The target was a Fis family transcriptional regulator from Enterobacteriaceae.

Target sequence: MSDVVSLEELKRLFFYDPETGNFYRLKSIRNLRKGDIAGSLNKSGYIEIYINSKRYRAHRLAVFYMTGGWPKAVDHKNRIRNDNRWCNIRPCTLAENNQNPGMSKRNKSGVIGVHWHGRQRKWIAAIQVDGKKLHLGSFSTREEAMLIANTASRVRDALLESVLYRKYAA

Starting nanobody, numbered sequentially along the chain: QVQLVESGGGLVQAGGSLRLSCAASGSSFSINLAGWYRQAPGKERELVAAIIVELDATYYADSVKGRFTISRDNAKNTVYLQMNSLKPEDTAVYYCAANFPGQGRFYWGQGTQVTVSS

Modelled complex:
């Protein structure tokens, strides 16, 4: 018995929509319902799907689903690891994949508030203020988005400093 | 079609004052984030002061704290930089930059020269 899901089994359990990038369940299994979008985000920003007690990365499954073959590696054209639309995915070598790392969302320094948006082909800038996201816009270059995010972060940090000062000076 | 137009620069003696203005035209949206940057010859552009309108919050670089004040006039869609106690090291081209809610773009003015003589 193979350790790897067959194409027939994959297509029996899921429908991959190349326009949304999502796998939709075709069967209900315990608390997982037919029609639900399959998968969960891992720590590295990839979508993972369990099939028969084994974990698969959704972008690799999508290439397998569409071509019938397992790629060595899959590249995200817009560098957003959870955007698995067919137009955004291509098979690549492992060396090519290592040269195209995705944007990380785990750095909470306030300087890292810039993300690529594939549909718009723009860099999105935002900062966190009091647990909420303040959207600053979208930009043609990463450098411009970083300038805005850094400027806004300095204002936010100055505000926080002044609020703490008033609390202790009063 | 949005334009930012700076004004108020010029030549001033050390210890003097200038008021820079940055007027936005061609947009029905109010400025949300605005900043004043400056660039002296041979130096990188640096942030001097900034405001986020929806937070009612401002920032000043350490080199200008207590001397410069950023403010705004929503009715005129204009941002100001009041510069007091000017020093020769404040000599630079001053640039206004701003964004607007729902606009995905950072707009720059063309710059205004500030020259402080000793």
């Amino acid at each position: 018995m193979s350790d790897v899901v067959s194409l027939e089994e994959l297509k029996r359990l899921f429908f991959y929509d190349p326009e949304t990038g999502n796998f939709y369940r075709l069967k209900s299994i315990r608390n997982l319902r037919k029609g639900d979008i399959a998968g969960s985000l891992n720590k590295s920003g990839y979508i993972e799907i369990y099939i028969n007690s084994k974990r698969y990365r959704a972008h690799r499954l999508a290439v397998f689903y569409m071509t019938g073959g397992w790629p060595k590696a899959v590249d995200h054209k817009n560098r957003i690891r959870n955007d698995n639309r067919w137009c955004n995915i291509r098979p690549c070598t492992l060396a090519e994949n290592n040269q195209n790392p995705g944007m990380s969302k785990r750095n909470k320094s306030g300087v890292i508030g810039v993300h690529w948006h594939g549909r718009q082909r723009k860099w999105i800038a935002a900062i966190q203020v009091d647990g909420k996201k303040l959207h600053l816009g979208s930009f043609s270059t990463r450098e411009e988005a970083m300038l805005i995010a850094n400027t806004a972060s300095r204002v936010r940090d100055a505000l926080l400093e002044s609020v703490l000062y008033r609390k202790y000076a009063a | 079609q949005v334009q930012l137009v700076e004004s108020g620069g010029g030549l001033v003696q050390a210890g003097g004052s200038l008021r820079l203005s940055c007027a936005a035209s061609g947009s029905s949206f109010s400025i949300n984030l605005a900043g004043w940057y400056r660039q002296a010859p041979g130096k990188e552009r640096e942030l001097v002061a900034a405001i986020i309108v929806e937070l009612d919050a401002t920032y000043y670089a350490d080199s200008v704290k207590g001397r410069f004040t950023i403010s705004r006039d929503n009715a005129k869609n204009t941002v100001y930089l009041q510069m007091n106690s000017l020093k020769p090291e404040d000599t630079a081209v001053y640039y206004c930059a701003a964004n607007f809610p729902g606009q995905g773009r950072f707009y720059w003015g063309q710059g205004t020269q500030v020259t402080v003589s000793s």

Every structure and binding outcome described here was predicted by computation, and none was measured.

The first step was F106L in the binder's CDR3, where Phe106 lay against the target's Phe139, Leu147 and Ile148. The swap was predicted to be neutral, so the starting design remained the current lead. Leucine kept target Leu147 and Ile148 and made a backbone hydrogen bond to Glu144, but gave up Phe139, while binder Asn99 lost its hydrogen bond to the backbone of target Leu136. Gains and losses may have roughly cancelled.

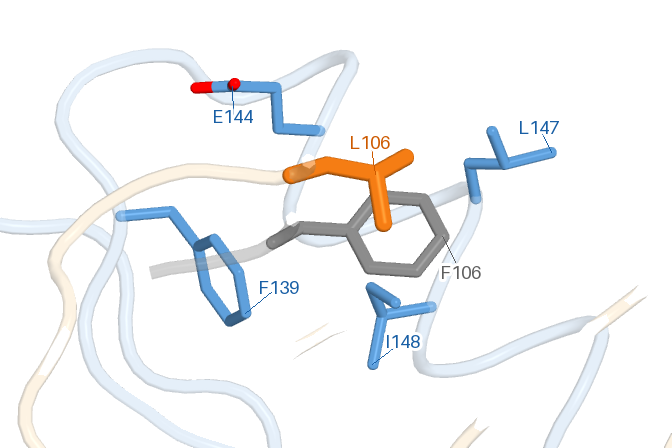
F106L beside target Phe139, Glu144, Leu147 and Ile148, with the old side chain in gray, the new one in orange and target residues in blue. Here and below, any dashes link polar atoms that lie close in one sampled model; the text counts only contacts that most of the models share.

Next, F106L was paired with L33D in CDR1, where the binder's Leu33 rested on Ile148 and Ala152 of a target helix. Computed binding went down. Asp33 only grazed target Ile148, and Leu106 now met target Glu144 and Leu147. The pose shifted, rearranging the CDR2 contacts, and the binder's Asn99 hydrogen bond was again lost. Since F106L alone had been neutral, the likely cost was putting a carboxylate against a nonpolar surface.

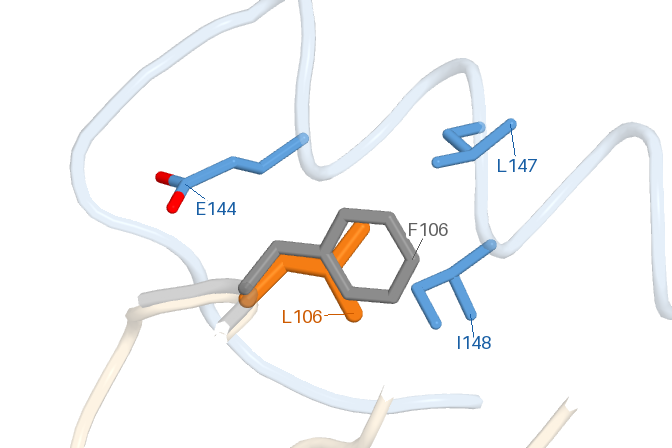
F106L near target Glu144, Leu147 and Ile148, with the old binder superimposed on the new pose.

R105G removed a CDR3 arginine that only brushed the target's Ser138 and Phe139. Predicted affinity was essentially unchanged, and the swap was not kept. Glycine made the same marginal contacts, which suggested that the long, charged side chain had contributed little.

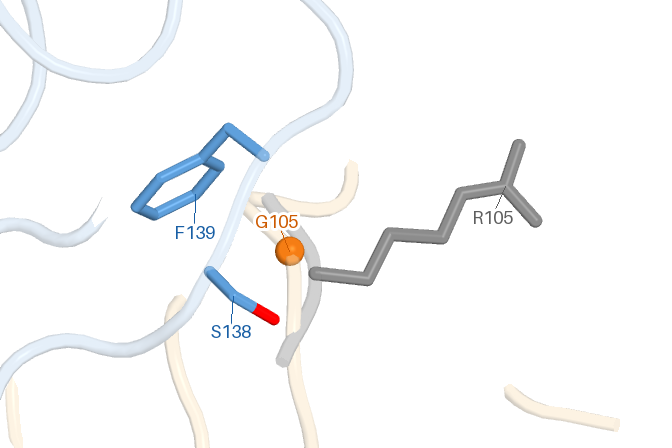
R105G next to target Ser138 and Phe139.

The following step combined R105H, at that same peripheral position, with Y59D in CDR2. The binder's Tyr59 had hydrogen-bonded to target Arg154 and leaned on both Arg154 and Val155. The pair was strongly disfavored by the calculation. The variant could not be placed reliably on the target, leaving no new contacts to interpret. Losing the tyrosine was the more plausible cause, given that position 105 had tolerated glycine, but this step did not separate the swaps.

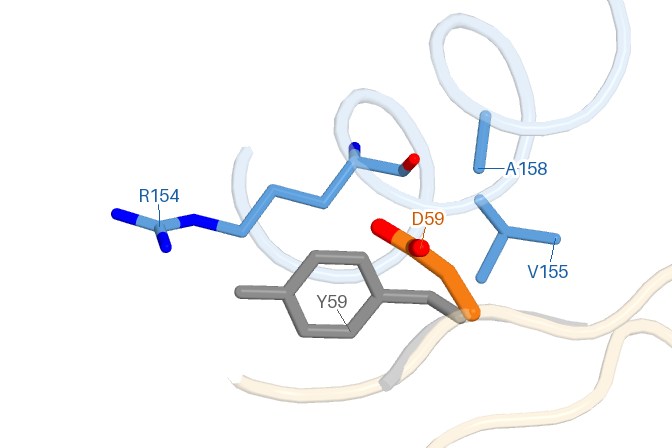
Y59D with target Arg154, Val155 and Ala158, the variant overlaid on the earlier design's pose.

G104S and F106N then changed CDR3 together. The binder's Gly104 had skimmed target Gly137, Ser138 and Phe139, while Phe106 occupied its hydrophobic patch. Computed binding held about level, and the current lead stood. Ser104 stayed at the fringe of the interface, and Asn106 retained target Phe139 and Ile148 but not Leu147. An aromatic ring at 106 seemed dispensable, at least alongside this serine.

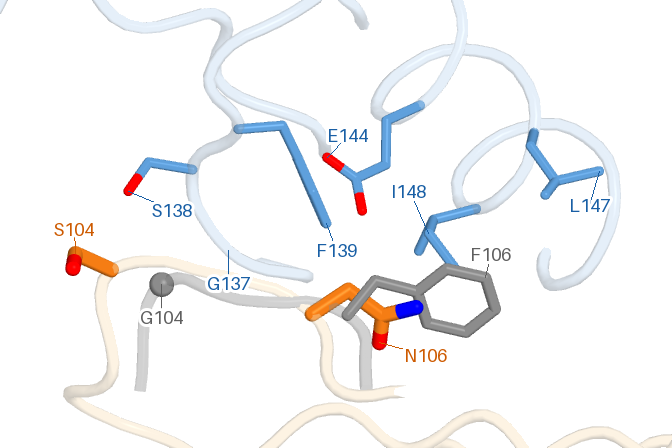
F106N and G104S among target Gly137, Ser138, Phe139, Glu144, Leu147 and Ile148.

N99F replaced the CDR3 asparagine that hydrogen-bonded to the backbone of Leu136, in a target strand. It was predicted to impair binding severely, and no dependable pose emerged. A phenyl ring cannot reproduce an amide's hydrogen bond, and it may also have been too bulky for the space beside the strand.

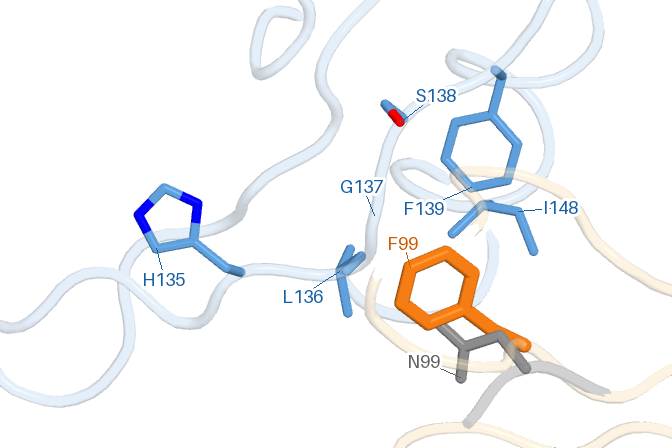
N99F near target His135 through Phe139 and Ile148, the variant overlaid on the earlier design's pose.

In CDR1, N32Q lengthened an asparagine that had no consistent contact with the target. Computed binding went up, and this variant became the current lead. Gln32 hydrogen-bonded to the backbone of target His135, and the neighboring binder residue, Leu33, picked up target Thr151. The extra methylene probably let the same amide group reach a strand that had been just too far away.

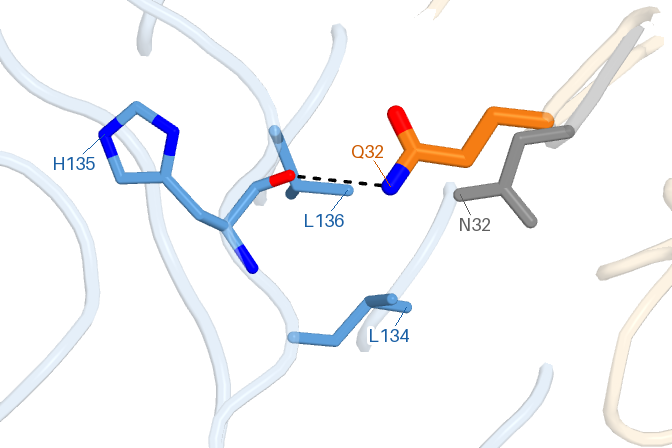
N32Q beside target Leu134, His135 and Leu136, with the old binder superimposed on the new pose.

R105G was tried again on the Gln32 design, in which Arg105 made only glancing contact with target Phe139 and Glu144. This time it was predicted to be beneficial, and it was carried forward. Gly105 formed a backbone-to-backbone hydrogen bond with target Ser138. Glycine allows conformations that other residues disfavor, but that freedom had not helped earlier, so the gain may have depended on Gln32 first settling the binder against the strand.

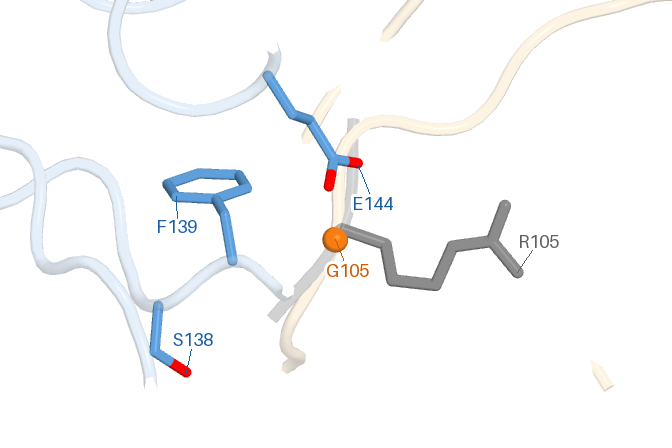
R105G with target Ser138, Phe139 and Glu144.

Y59D came next on its own, removing a ring that in the current lead lay across target Arg154, Val155 and Ala158. Predicted affinity was lower. Asp59 still touched these residues and even formed a salt bridge with the target's Arg154. That ion pair probably could not repay the cost of desolvating the aspartate and losing the broad aromatic surface.

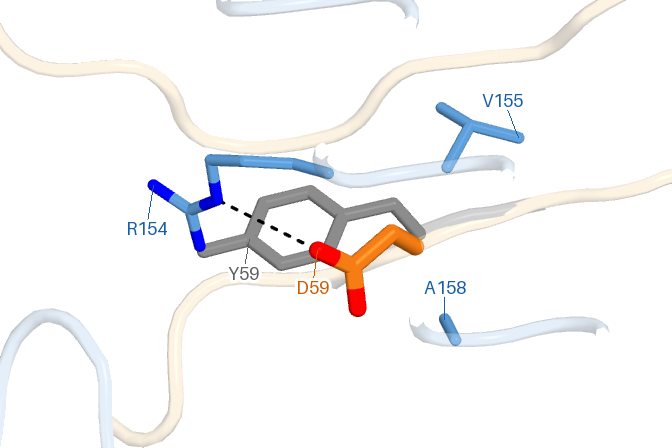
Y59D against target Arg154, Val155 and Ala158, with the old binder superimposed on the new pose.

A57I enlarged a CDR2 alanine that sat against the target's Leu159. The calculation disfavored it. Ile57 reached target Val155 as well, but its binder neighbors rearranged: Ile52 traded target Ala152 for Val129, and Leu55 gained target Lys132. The branched side chain may have crowded a cluster that already fitted well, so the added contacts brought no benefit.

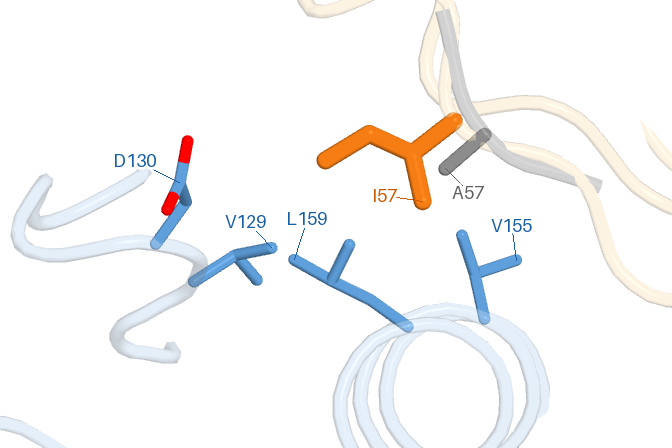
A57I among target Val129, Asp130, Val155 and Leu159.

I51F in CDR2 arrived together with P101L in CDR3. The binder's Ile51 had scarcely reached target Val155, and Pro101 had no persistent target contact. The pair was predicted to improve binding, and both swaps entered the current lead. Neither new side chain engaged the target more than its predecessor, although binder Leu55 gained target Leu134. The contacts did not really explain the result. An indirect effect on loop shape was possible, and neither swap could be credited alone.

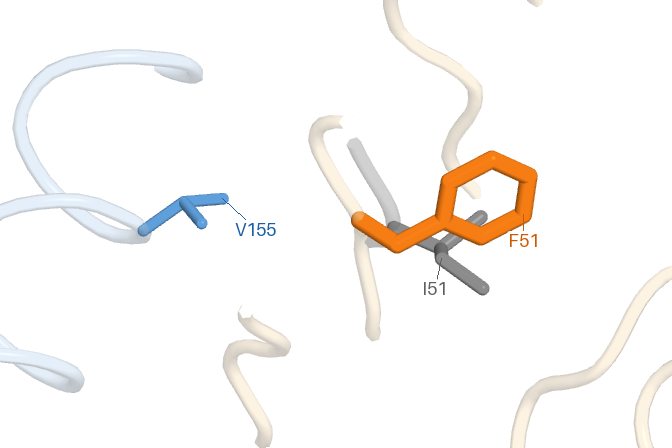
I51F near target Val155, with the old binder superimposed on the new pose.

Q32N and G105R restored the starting residues at those positions. Gln32 had been bonded to the backbone of target His135 and by now also touched Leu136, while Gly105 was paired with the backbone of target Ser138. Computed binding went down sharply. Asn32 lost steady contact, Arg105 merely brushed target Phe139, and a backbone hydrogen bond that binder Phe106 had acquired with target Glu144 disappeared. This supported the idea that the bonds along the strand anchored the binder, though it did not apportion the loss between the swaps.

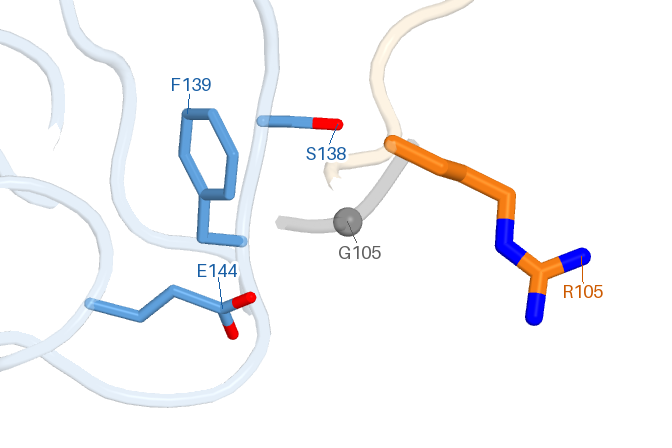
G105R beside target Ser138, Phe139 and Glu144.

L55A trimmed the CDR2 leucine that nestled against target Val129 and Leu134. Predicted affinity was much lower. Alanine made only faint contact with target Val129 and Leu159. Farther away, binder Gln32 lost its contact with target Leu136, and binder Phe106 lost its bond to target Glu144. The leucine apparently both covered a hydrophobic patch and helped seat the other loops.

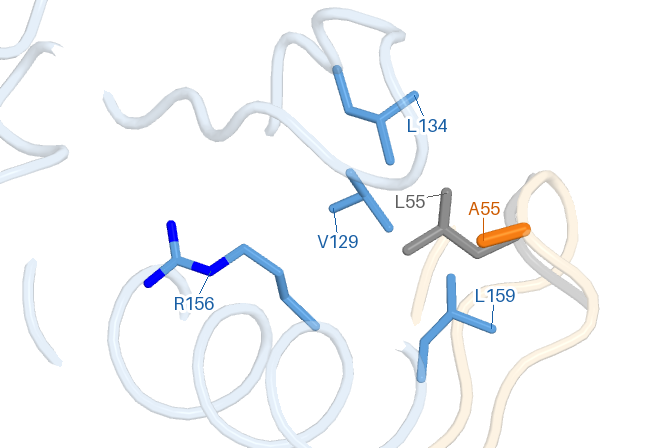
L55A with target Val129, Leu134, Arg156 and Leu159.

Q32Y and A50Y put tyrosines in place of the strand-bonded glutamine and a CDR2 alanine that lightly touched target Thr151 and Val155. Together they were predicted to be strongly deleterious. Tyr32 lacked the bond to target His135 and only grazed Leu134. Tyr50 pressed against target Ile148 and Thr151, but binder Leu33 lost target Thr151 and Ala152, and binder Ile52 lost target Leu134. The missing hydrogen bond, displacement of neighbors by the ring at 50, or both could have been responsible.

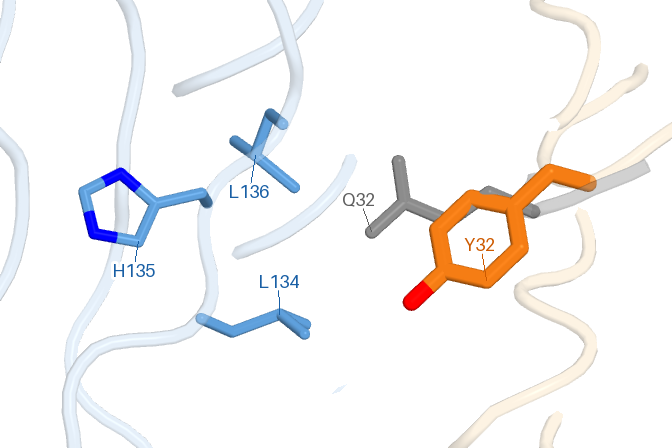
Q32Y alongside target Leu134, His135 and Leu136.

I52T altered the CDR2 isoleucine that spanned Leu134 on the target's strand and Ala152 and Val155 on its helix. The swap was predicted to impair binding. Thr52 kept the helix contacts but no longer reached the strand, while binder Leu55 picked up target Arg156. Threonine is also branched, but it was probably too short and too polar to fill this hydrophobic junction.

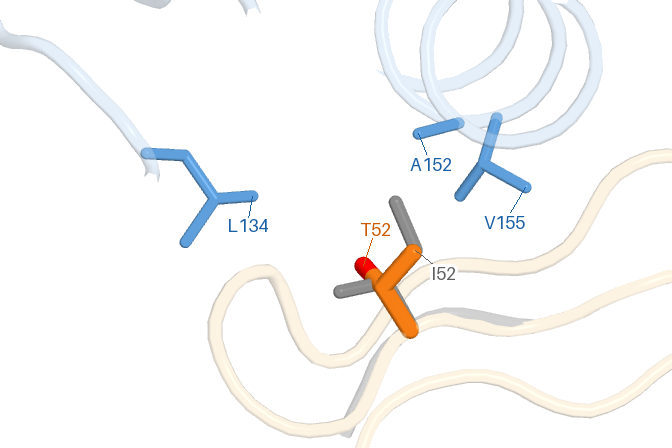
I52T with target Leu134, Ala152 and Val155.

The best design overall carried N32Q, I51F, P101L and R105G. Its computed binding was far better than that of the starting nanobody, and its interface was modelled with confidence.

Final sequence: QVQLVESGGGLVQAGGSLRLSCAASGSSFSIQLAGWYRQAPGKERELVAAFIVELDATYYADSVKGRFTISRDNAKNTVYLQMNSLKPEDTAVYYCAANFLGQGGFYWGQGTQVTVSS

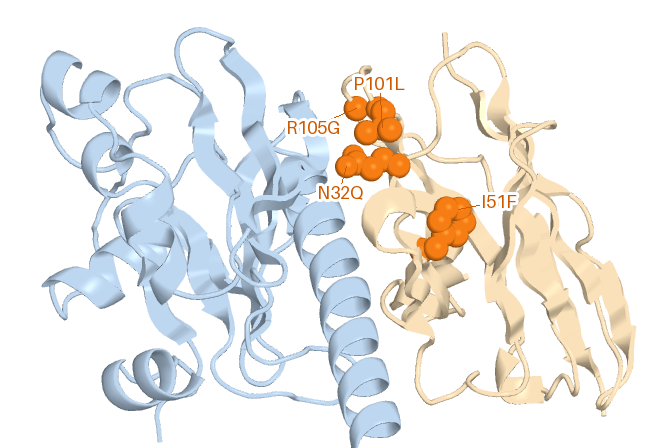
The whole final complex, with the target in pale blue, the binder in pale orange and the side chains that differ from the start as orange spheres.

Taken together, the predictions favored a binder that hydrogen-bonded to the target's strand backbone while covering the adjacent helix with largely nonpolar side chains. Along the strand, that meant glutamine at binder position 32 to reach target His135, asparagine at 99 for Leu136 and, once Gln32 was present, glycine at 105 to pair with Ser138. The hydrophobic surface was best served by the binder's Leu33 on the helix, Ile52 between helix and strand, Leu55 over target Val129 and Leu134, a small Ala57, and the ring of Tyr59 across target Arg154 and Val155.

The binder's framework residues Tyr37, Leu47 and Trp108 also met the helix but were never varied. Position 106 was comparatively tolerant, and Phe51 and Leu101 were supported only as a pair. The calculations argued against aspartate at 33 or 59, even where a salt bridge formed, against smaller side chains at 52 or 55, and against extra bulk at 57. They also disfavored phenylalanine at 99 and the combination of tyrosines at 32 and 50.